# Mutating a minibinder against a MaoC family dehydratase

This site on a MaoC family dehydratase posed a mixed chemical problem. Exposed hydrophobic side chains, many on loops, lay among basic residues and open backbone groups, so a binder had to cover greasy surface without stranding polar atoms.

Target sequence: MIPDVQENVLPVEALESLIGQEVGVSSWHLIDQPMIDGFADVTKDHQFIHVDPTAAAKTPFGGTIAHGFLTLSLLSAMGLEAQPKIAGAVMGINYGFDRVRFLSPVKAGARIRGRFTLKNLKSLKPAELDFTWAATVEIEGENRPALSADWLNRFYLKDGST

Starting minibinder, 91 residues: GRSEYAEEAERLFNEFVADPEQKVAALVKHVIDNADDDVEAVMVEGVKELDEDKFVLLFNALMKSYMSSDPDDDKLDVNFFMSLVFAFYNR

A model of the two together, with the target as the first chain:
Amino acid sequence: MIPDVQENVLPVEALESLIGQEVGVSSWHLIDQPMIDGFADVTKDHQFIHVDPTAAAKTPFGGTIAHGFLTLSLLSAMGLEAQPKIAGAVMGINYGFDRVRFLSPVKAGARIRGRFTLKNLKSLKPAELDFTWAATVEIEGENRPALSADWLNRFYLKDGST
Amino acid sequence: GRSEYAEEAERLFNEFVADPEQKVAALVKHVIDNADDDVEAVMVEGVKELDEDKFVLLFNALMKSYMSSDPDDDKLDVNFFMSLVFAFYNR
């Protein structure tokens, strides 16, 4: 079965056949200074390396860089864009991460995208599915990703067997 | 005590301070290959005492080696580099 990427809604058995495979890649997202400044405001992290282009330009980074948590938080948008949807799901929660590694700085002005592999899918309880996504966030023009993560989502399926 | 890697890092750091251009590569290789919490602490404390020319030389050499390494084998992450910048520029 080949998933329909445009519809990207798959029954559970189709998703099970994708375990170990890449399931989606997001579009490129520009990380600009206004975005970094906005994240700094809402998270109250105004460290100079993120929000002071003049001071940051004097460091070996050569300019401001995104918060690691900004890049991580954007997995939500990139995942909504690129991950398959689950037929019958009524609710999904961001359950957590088994692993997060911040591998490369994301400079202001860089473009990033999310690359998702379905690492695992299991059901420990009826009508509940636990997904593990192996996610990498790529930086345009760089071989080394910004981050890698094993991202956990839990989905609740409607009891529509009846 | 500190790990044997941290004691070696401290020795290599002192050699780097005394002869930066000739000793930076050996310090960088040791840190990249053998980083642990104690090695990172040696580096974070050591950079506070550098002048800017030495700091930039060391940081750029570390970052270049780090960015060319296999991320699956890395004992470091971007937070180490952030800590070096904060240690130097906030002190």
């Amino acid at each position: 079965m080949i998933p329909d990427v445009q519809e990207n809604v798959l029954p559970v058995e189709a998703l099970e056949s994708l375990i170990g495979q890449e399931v989606g890649v997001s579009s490129w997202h520009l990380i600009d200074q206004p975005m970094i400044d906005g994240f700094a405001d809402v998270t109250k992290d105004h460290q100079f390396i993120h929000v002071d282009p003049t001071a940051a330009a004097k460091t070996p980074f050569g300019g401001t860089i995104a918060h690691g948590f900004l890049t991580l938080s954007l997995l939500s948008a990139m995942g909504l864009e690129a991950q398959p949807k689950i037929a019958g799901a009524v609710m999904g929660i961001n359950y957590g991460f088994d692993r997060v590694r911040f591998l490369s700085p994301v400079k202001a002005g860089a473009r990033i995208r999310g690359r998702f592999t379905l690492k695992n899918l299991k059901s420990l309880k009826p009508a509940e599915l636990d997904f593990t996504w192996a996610a990498t966030v790529e930086i345009e023009g760089e071989n080394r990703p910004a981050l890698s993560a094993d991202w956990l989502n839990r989905f609740y399926l409607k009891d529509g067997s009846t | 005590g500190r790990s044997e890697y941290a004691e070696e890092a401290e020795r290599l750091f002192n050699e780097f301070v005394a002869d930066p251009e000739q000793k930076v590569a050996a310090l960088v290789k040791h840190v990249i290959d053998n980083a642990d919490d104690d090695v990172e602490a040696v580096m974070v404390e050591g950079v506070k005492e550098l002048d800017e020319d030495k700091f930039v030389l060391l940081f750029n050499a570390l970052m270049k080696s780090y960015m060319s390494s296999d991320p699956d084998d890395d004992k470091l992450d971007v937070n180490f580099f952030m800590s070096l910048v904060f240690a130097f520029y906030n002190r």

Every structure and binding verdict here came from computation, not measurement.

In the starting model, binder helices 4 and 5 covered a target patch around Phe48, Ile49, Pro60 and Phe61. Their connecting loop and the adjoining helix ends met target Arg101 through Pro105, along with Arg144. Each step mutated the parent sequence, meaning the best design at that point, and was compared with it.

## Step 1: p.Phe86Ile

The p.Phe86Ile variant's affinity was estimated to be higher than that of the parent sequence. On binder helix 5, Phe86 had rested against target Gln47, Phe48 and Ile49, whereas isoleucine only grazed the first two. Reduced contact did not readily explain a gain, though the ring may have been too bulky here. The mutation was kept.

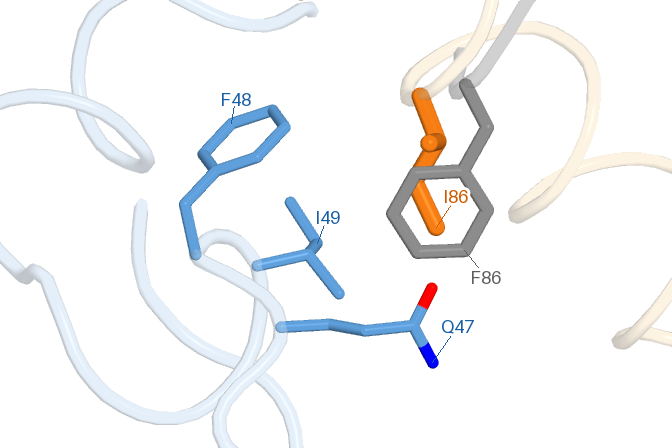
Binder p.Phe86Ile beside target Gln47, Phe48 and Ile49, with the old side chain gray, the new one orange and target residues blue. The close-ups each come from a single predicted structure, whose polar contacts are dashed; the text follows the consensus of the predictions, so the two can differ.

## Step 2: p.Asn60Leu

The p.Asn60Leu substitution was predicted to reduce affinity. Both side chains at this helix 4 position only brushed target Pro60, so the contacts offered no clear cause. Leucine may have added hydrophobic surface with little to bury it against. Asn60 stayed.

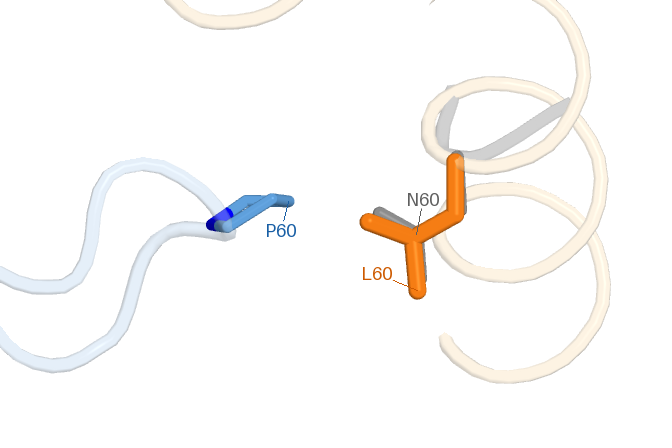
Binder p.Asn60Leu near target Pro60.

## Step 3: p.Val78Ser

In the binder, p.Val78Ser left predicted binding about as it was. Val78, on helix 5, had lain against target Phe102, Ser104 and Pro105 and shared a main-chain hydrogen bond with Phe102. Serine kept that bond, added one from its hydroxyl to the same residue's backbone, and touched Leu103 and Ser104, while binder Pro71 lost contact with Leu103. The polar gain may have offset lost packing. Valine was retained.

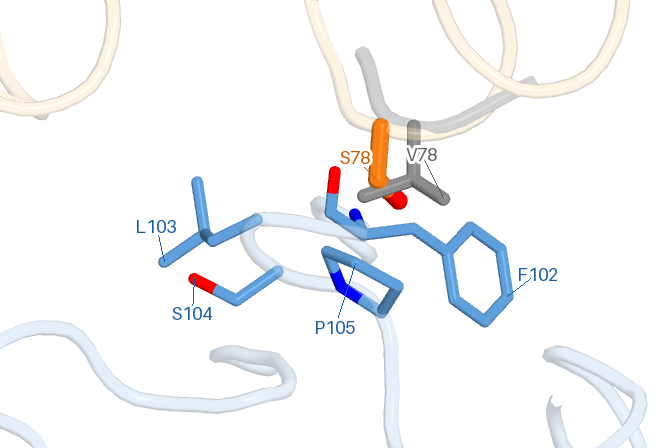
Binder p.Val78Ser with target Phe102, Leu103, Ser104 and Pro105.

## Step 4: p.Asn60Trp and p.Tyr66Gln

The pair p.Asn60Trp and p.Tyr66Gln was flagged as probably binding far more loosely than the parent sequence in the model. On helix 4, Asn60 had been peripheral, but Tyr66 had leaned on target Leu103 and Arg144 and hydrogen-bonded to both. The variant could not be placed reliably and was dropped. Either losing the ring at 66 or adding bulk at 60 could have been responsible.

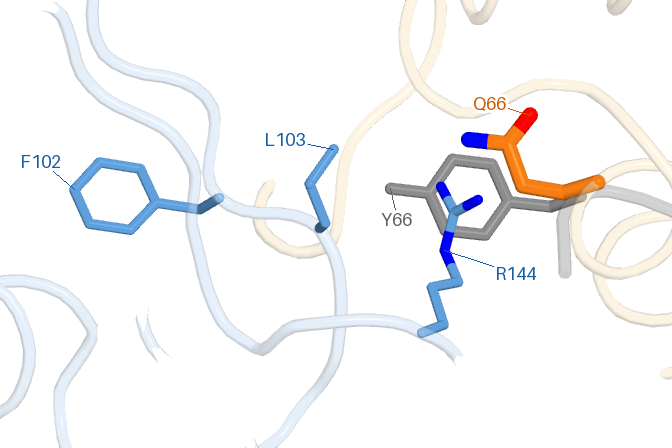
Binder p.Tyr66Gln with target Phe102, Leu103 and Arg144.

## Step 5: p.Met67Leu, p.Val85Ile and p.Tyr89Phe

With p.Met67Leu, p.Val85Ile and p.Tyr89Phe, estimated affinity was far below that of the parent sequence. Binder Met67 had contacted target Arg144, Val85 had met Thr59 and Phe61, and Tyr89 had hydrogen-bonded to the Lys58 backbone. Phenylalanine lacks the hydroxyl for that bond, but without a dependable bound structure the loss could not be assigned to one mutation. This conservative-looking set was discarded.

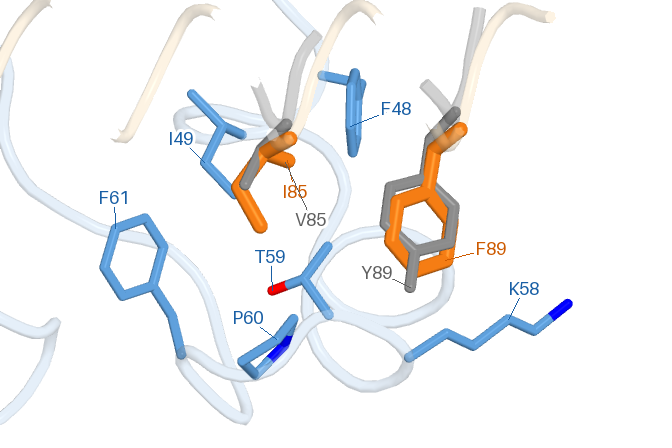
Binder p.Val85Ile and p.Tyr89Phe with target Phe48, Ile49 and Lys58 through Phe61.

## Step 6: p.Met67Trp, p.Leu76Glu and p.Val78Arg

Together, p.Met67Trp, p.Leu76Glu and p.Val78Arg were predicted to reduce affinity sharply. The original binder residues had engaged target Arg144, Arg101 and the stretch around Phe102, respectively. No trustworthy binding mode emerged, and the set was rejected. Larger side chains may have crowded this region, and arginine seemed a poor match for valine's largely nonpolar surroundings.

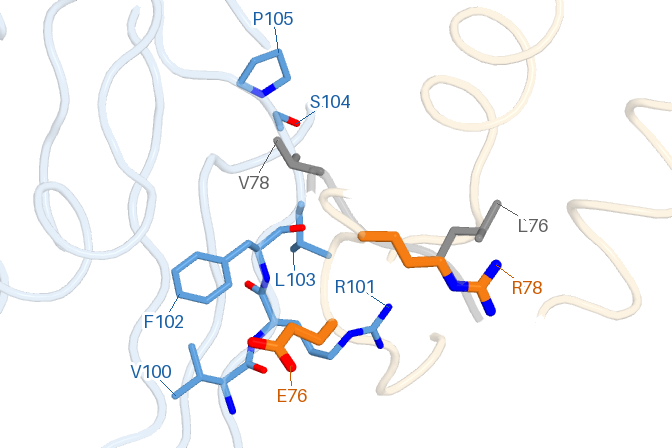
Binder p.Val78Arg and p.Leu76Glu, overlaid on the earlier design's pose, with target Val100 through Pro105.

## Step 7: p.Tyr66Ile, p.Pro71Tyr and p.Asp74Gln

Introducing p.Tyr66Ile, p.Pro71Tyr and p.Asp74Gln greatly weakened modelled binding. Binder Tyr66 and Pro71 had both sat against target Leu103 and Arg144, and Asp74 had formed a salt bridge with Arg144. An aromatic contact, a loop-stiffening proline and a charge all went at once, and any could have mattered. The variant's placement was uncertain, and the parent sequence stood.

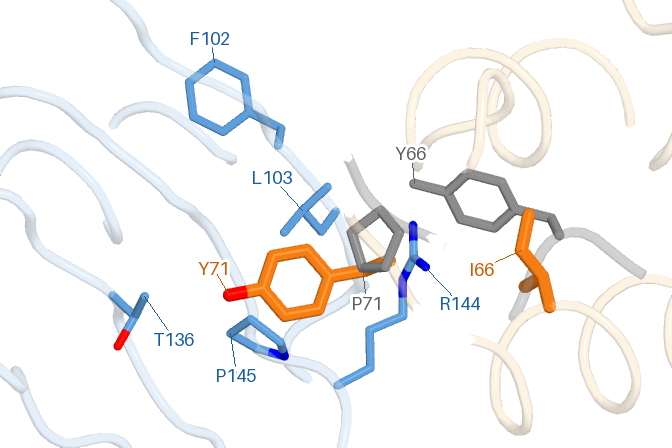
Binder p.Pro71Tyr and p.Tyr66Ile with target Phe102, Leu103, Thr136, Arg144 and Pro145.

## Step 8: p.Phe59Arg and p.Ser69Asn

The prediction flagged p.Phe59Arg with p.Ser69Asn as probably much looser than the parent sequence. Phe59, on binder helix 4, had covered target Pro60 and Phe61, while the loop's Ser69 had bonded to Arg144 through its own backbone. A charge on that hydrophobic patch was a plausible cause, but it was not tested alone and the complex was unresolved. Neither mutation was kept.

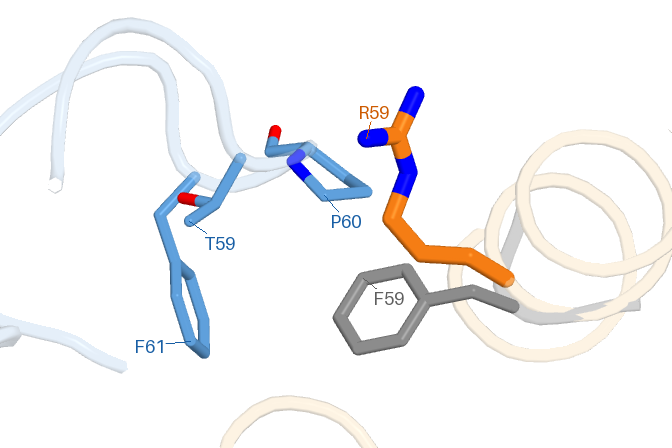
Binder p.Phe59Arg, overlaid on the earlier design's pose, with target Thr59, Pro60 and Phe61.

## Step 9: p.Val56Lys and p.Val78Ile

The affinity of the p.Val56Lys and p.Val78Ile variant was estimated to be close to that of the parent sequence. On helix 4, Lys56 replaced a faint contact with target Pro60 by a hydrogen bond to the target's Lys58 backbone. Ile78 preserved valine's contacts and also reached Leu103, and binder Tyr66 gained a main-chain bond to Arg144. The added contacts brought no clear benefit, and neither mutation was adopted.

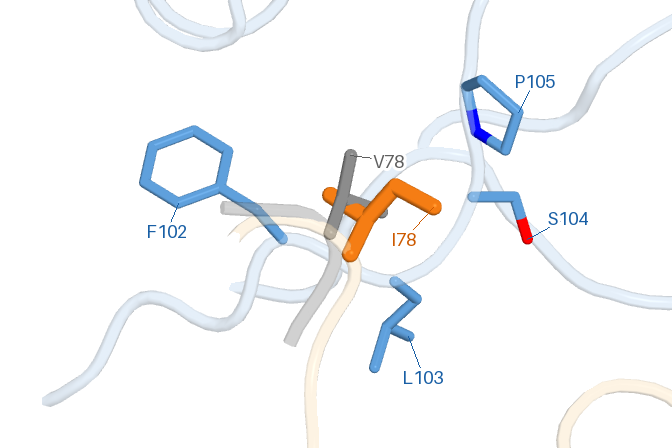
Binder p.Val78Ile with target Phe102 through Pro105.

## Step 10: p.Leu76Asp and p.Asp77Glu

The p.Leu76Asp and p.Asp77Glu substitutions severely reduced predicted affinity. In the binder loop, the Leu76 backbone had bonded to target Arg101, and Asp77 had skimmed Phe102. An extra acid near arginine might look attractive, yet no reliable complex resulted. Perhaps the mutations disturbed the loop shape that presented its backbone. Both were dropped.

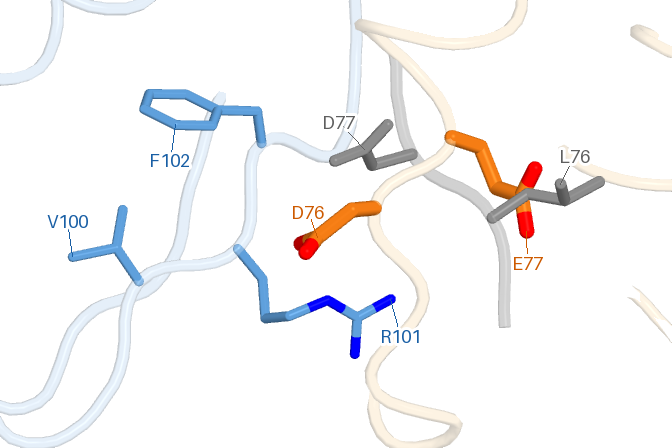
Binder p.Leu76Asp and p.Asp77Glu, overlaid on the earlier design's pose, with target Val100, Arg101 and Phe102.

## Step 11: p.Val78Lys, p.Phe81Ala and p.Tyr89Glu

On binder helix 5, p.Val78Lys, p.Phe81Ala and p.Tyr89Glu weakened computed binding drastically. Charges replaced both the valine beside target Phe102 and the tyrosine over Phe48, Thr59 and Pro60. Phe81 had hardly reached target Phe61, but might have supported the binder's fold. With no convincing docked structure, these effects could not be separated, and the set was abandoned.

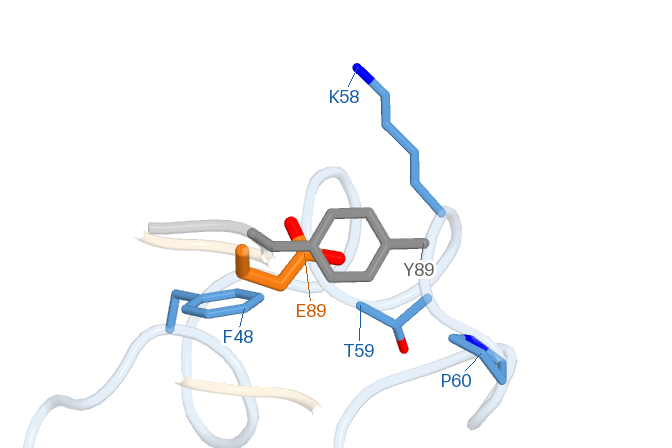
Binder p.Tyr89Glu, overlaid on the earlier design's pose, with target Phe48, Lys58, Thr59 and Pro60.

## Step 12: p.Met63Phe and p.Tyr66Phe

The model flagged p.Met63Phe with p.Tyr66Phe as probably tighter than the parent sequence. On helix 4, Met63 had scarcely met target Phe61, whereas Phe63 settled against Pro105. Phe66 stayed on target Leu103 but gave up tyrosine's hydrogen bonds and its packing against Arg144. Aromatic rings pair well with proline, which may have helped, although neither mutation was isolated. Both were carried forward.

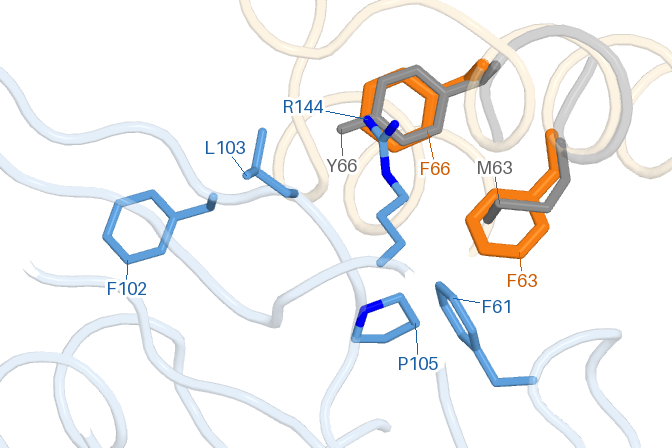
Binder p.Tyr66Phe and p.Met63Phe with target Phe61, Phe102, Leu103, Pro105 and Arg144.

## Step 13: p.Asp19Glu, p.Asp74Thr and p.Met82Glu

Estimated affinity with p.Asp19Glu, p.Asp74Thr and p.Met82Glu exceeded that of the parent sequence. Binder loop position 19 had no lasting target contact either way. Thr74 kept the main-chain bond to target Arg101 but lost the Arg144 salt bridge. On helix 5, Glu82 retained methionine's contacts with target Ile49 and Ile65 and added Phe61, while binder Ile86 gained Ile49. Better packing may have outweighed the lost ion pair, though the contacts did not explain why a charge was tolerated among hydrophobic residues. All three were kept.

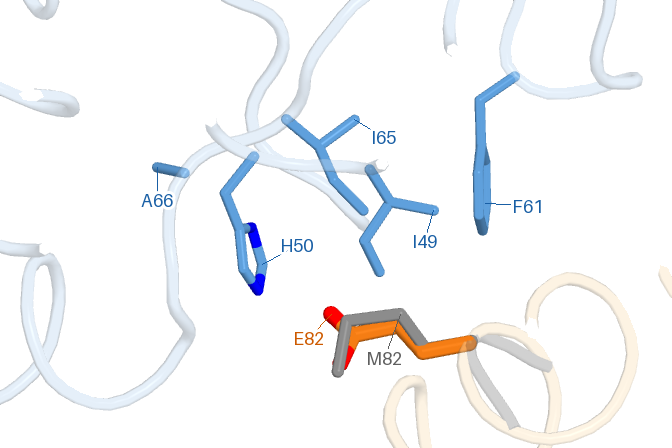
Binder p.Met82Glu with target Ile49, His50, Phe61, Ile65 and Ala66.

## Step 14: p.Lys23Glu

The p.Lys23Glu substitution was predicted to be roughly neutral for affinity. This helix 2 position made no persistent target contact with either charge, consistent with the result. Binder Pro71 lost a backbone bond to target Arg101 at no evident cost. Lys23 stayed.

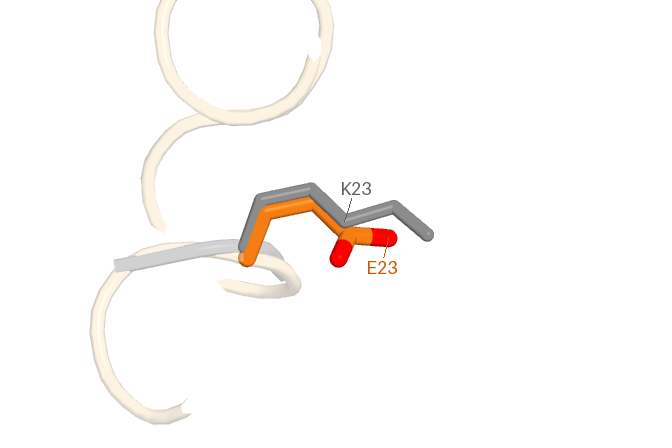
Binder p.Lys23Glu, with no target residue near enough to draw.

## Step 15: p.Phe66Leu, p.Leu76Gln and p.Ile86Val

Combining p.Phe66Leu, p.Leu76Gln and p.Ile86Val in the binder weakened predicted binding. Leu66 kept a main-chain bond to target Arg144 but lost Leu103, and Gln76 lost the backbone bond to Arg101. Val86 still met Gln47 and Ile49. Elsewhere, binder Glu82 slipped off target Phe61, while Pro71 gained contact with Arg144. Several small losses may have added up, and the set was rejected.

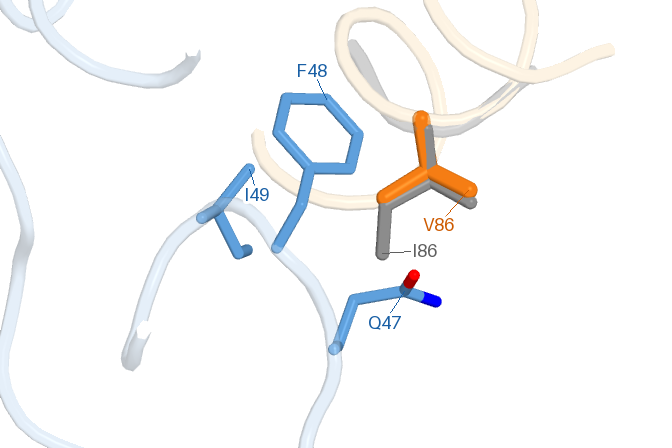
Binder p.Ile86Val with target Gln47, Phe48 and Ile49.

## Step 16: p.Tyr89Met

The p.Tyr89Met variant was flagged by the prediction as probably looser than the parent sequence. Methionine still touched target Phe48 but lost Thr59, Pro60 and the hydrogen bond to the Lys58 backbone. A new main-chain bond from binder Met67 to target Arg144 apparently did not compensate. This suggested that tyrosine's ring, hydroxyl or both mattered, and Tyr89 remained.

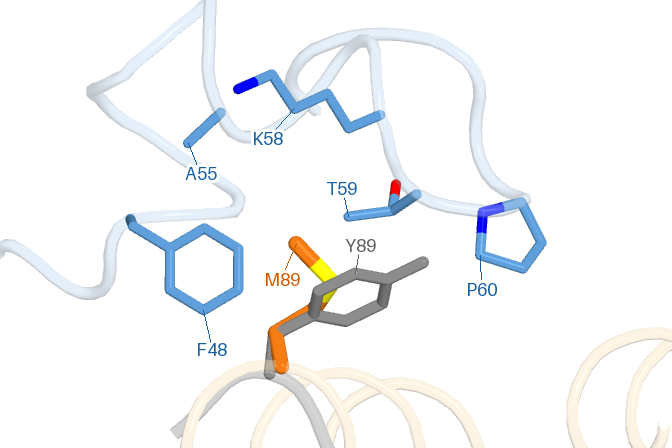
Binder p.Tyr89Met with target Phe48, Ala55, Lys58, Thr59 and Pro60.

## The resulting design and the target's preferences

The best design came from step 13: GRSEYAEEAERLFNEFVAEPEQKVAALVKHVIDNADDDVEAVMVEGVKELDEDKFVLLFNALFKSFMSSDPDDTKLDVNFFESLVIAFYNR

It carried p.Asp19Glu, p.Met63Phe, p.Tyr66Phe, p.Asp74Thr, p.Met82Glu and p.Phe86Ile. Its predicted binding was far better than the starting design's, with a confidently modelled interface.

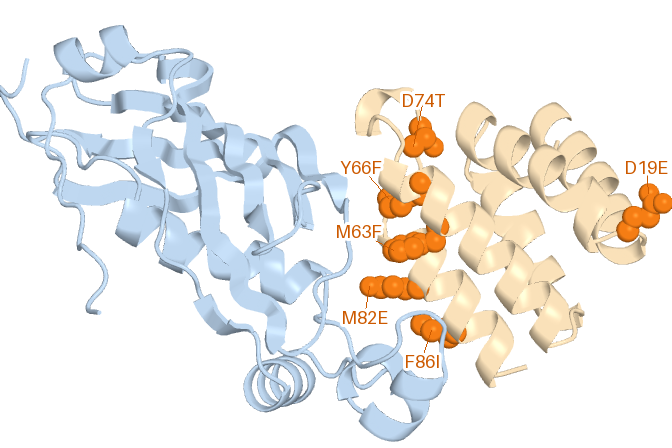
The final complex, with the target pale blue, the binder pale orange and side chains that differ from the start as orange spheres.

The predictions favored binder aromatics across both patches: Phe55 and Phe59 on target Pro60, Phe63 on Pro105, Phe66 on Leu103, and Tyr89 spanning Phe48, Thr59 and Pro60 while bonding to the Lys58 backbone. Binder position 86 did better with isoleucine than phenylalanine, and 82 accepted glutamate alongside other mutations.

Most polar contacts in the favored design ran through the binder's backbone, from positions 66 to 78, to target Arg101, Phe102 and Arg144. The Asp74 salt bridge and Tyr66 hydroxyl appeared dispensable, and position 78 tolerated valine, isoleucine or serine.

The predictions disfavored leucine at binder position 60 and methionine at 89. Less certainly, because these changes came only in combinations, they argued against charges at 59, 76, 78 or 89 and against removing the ring at 66.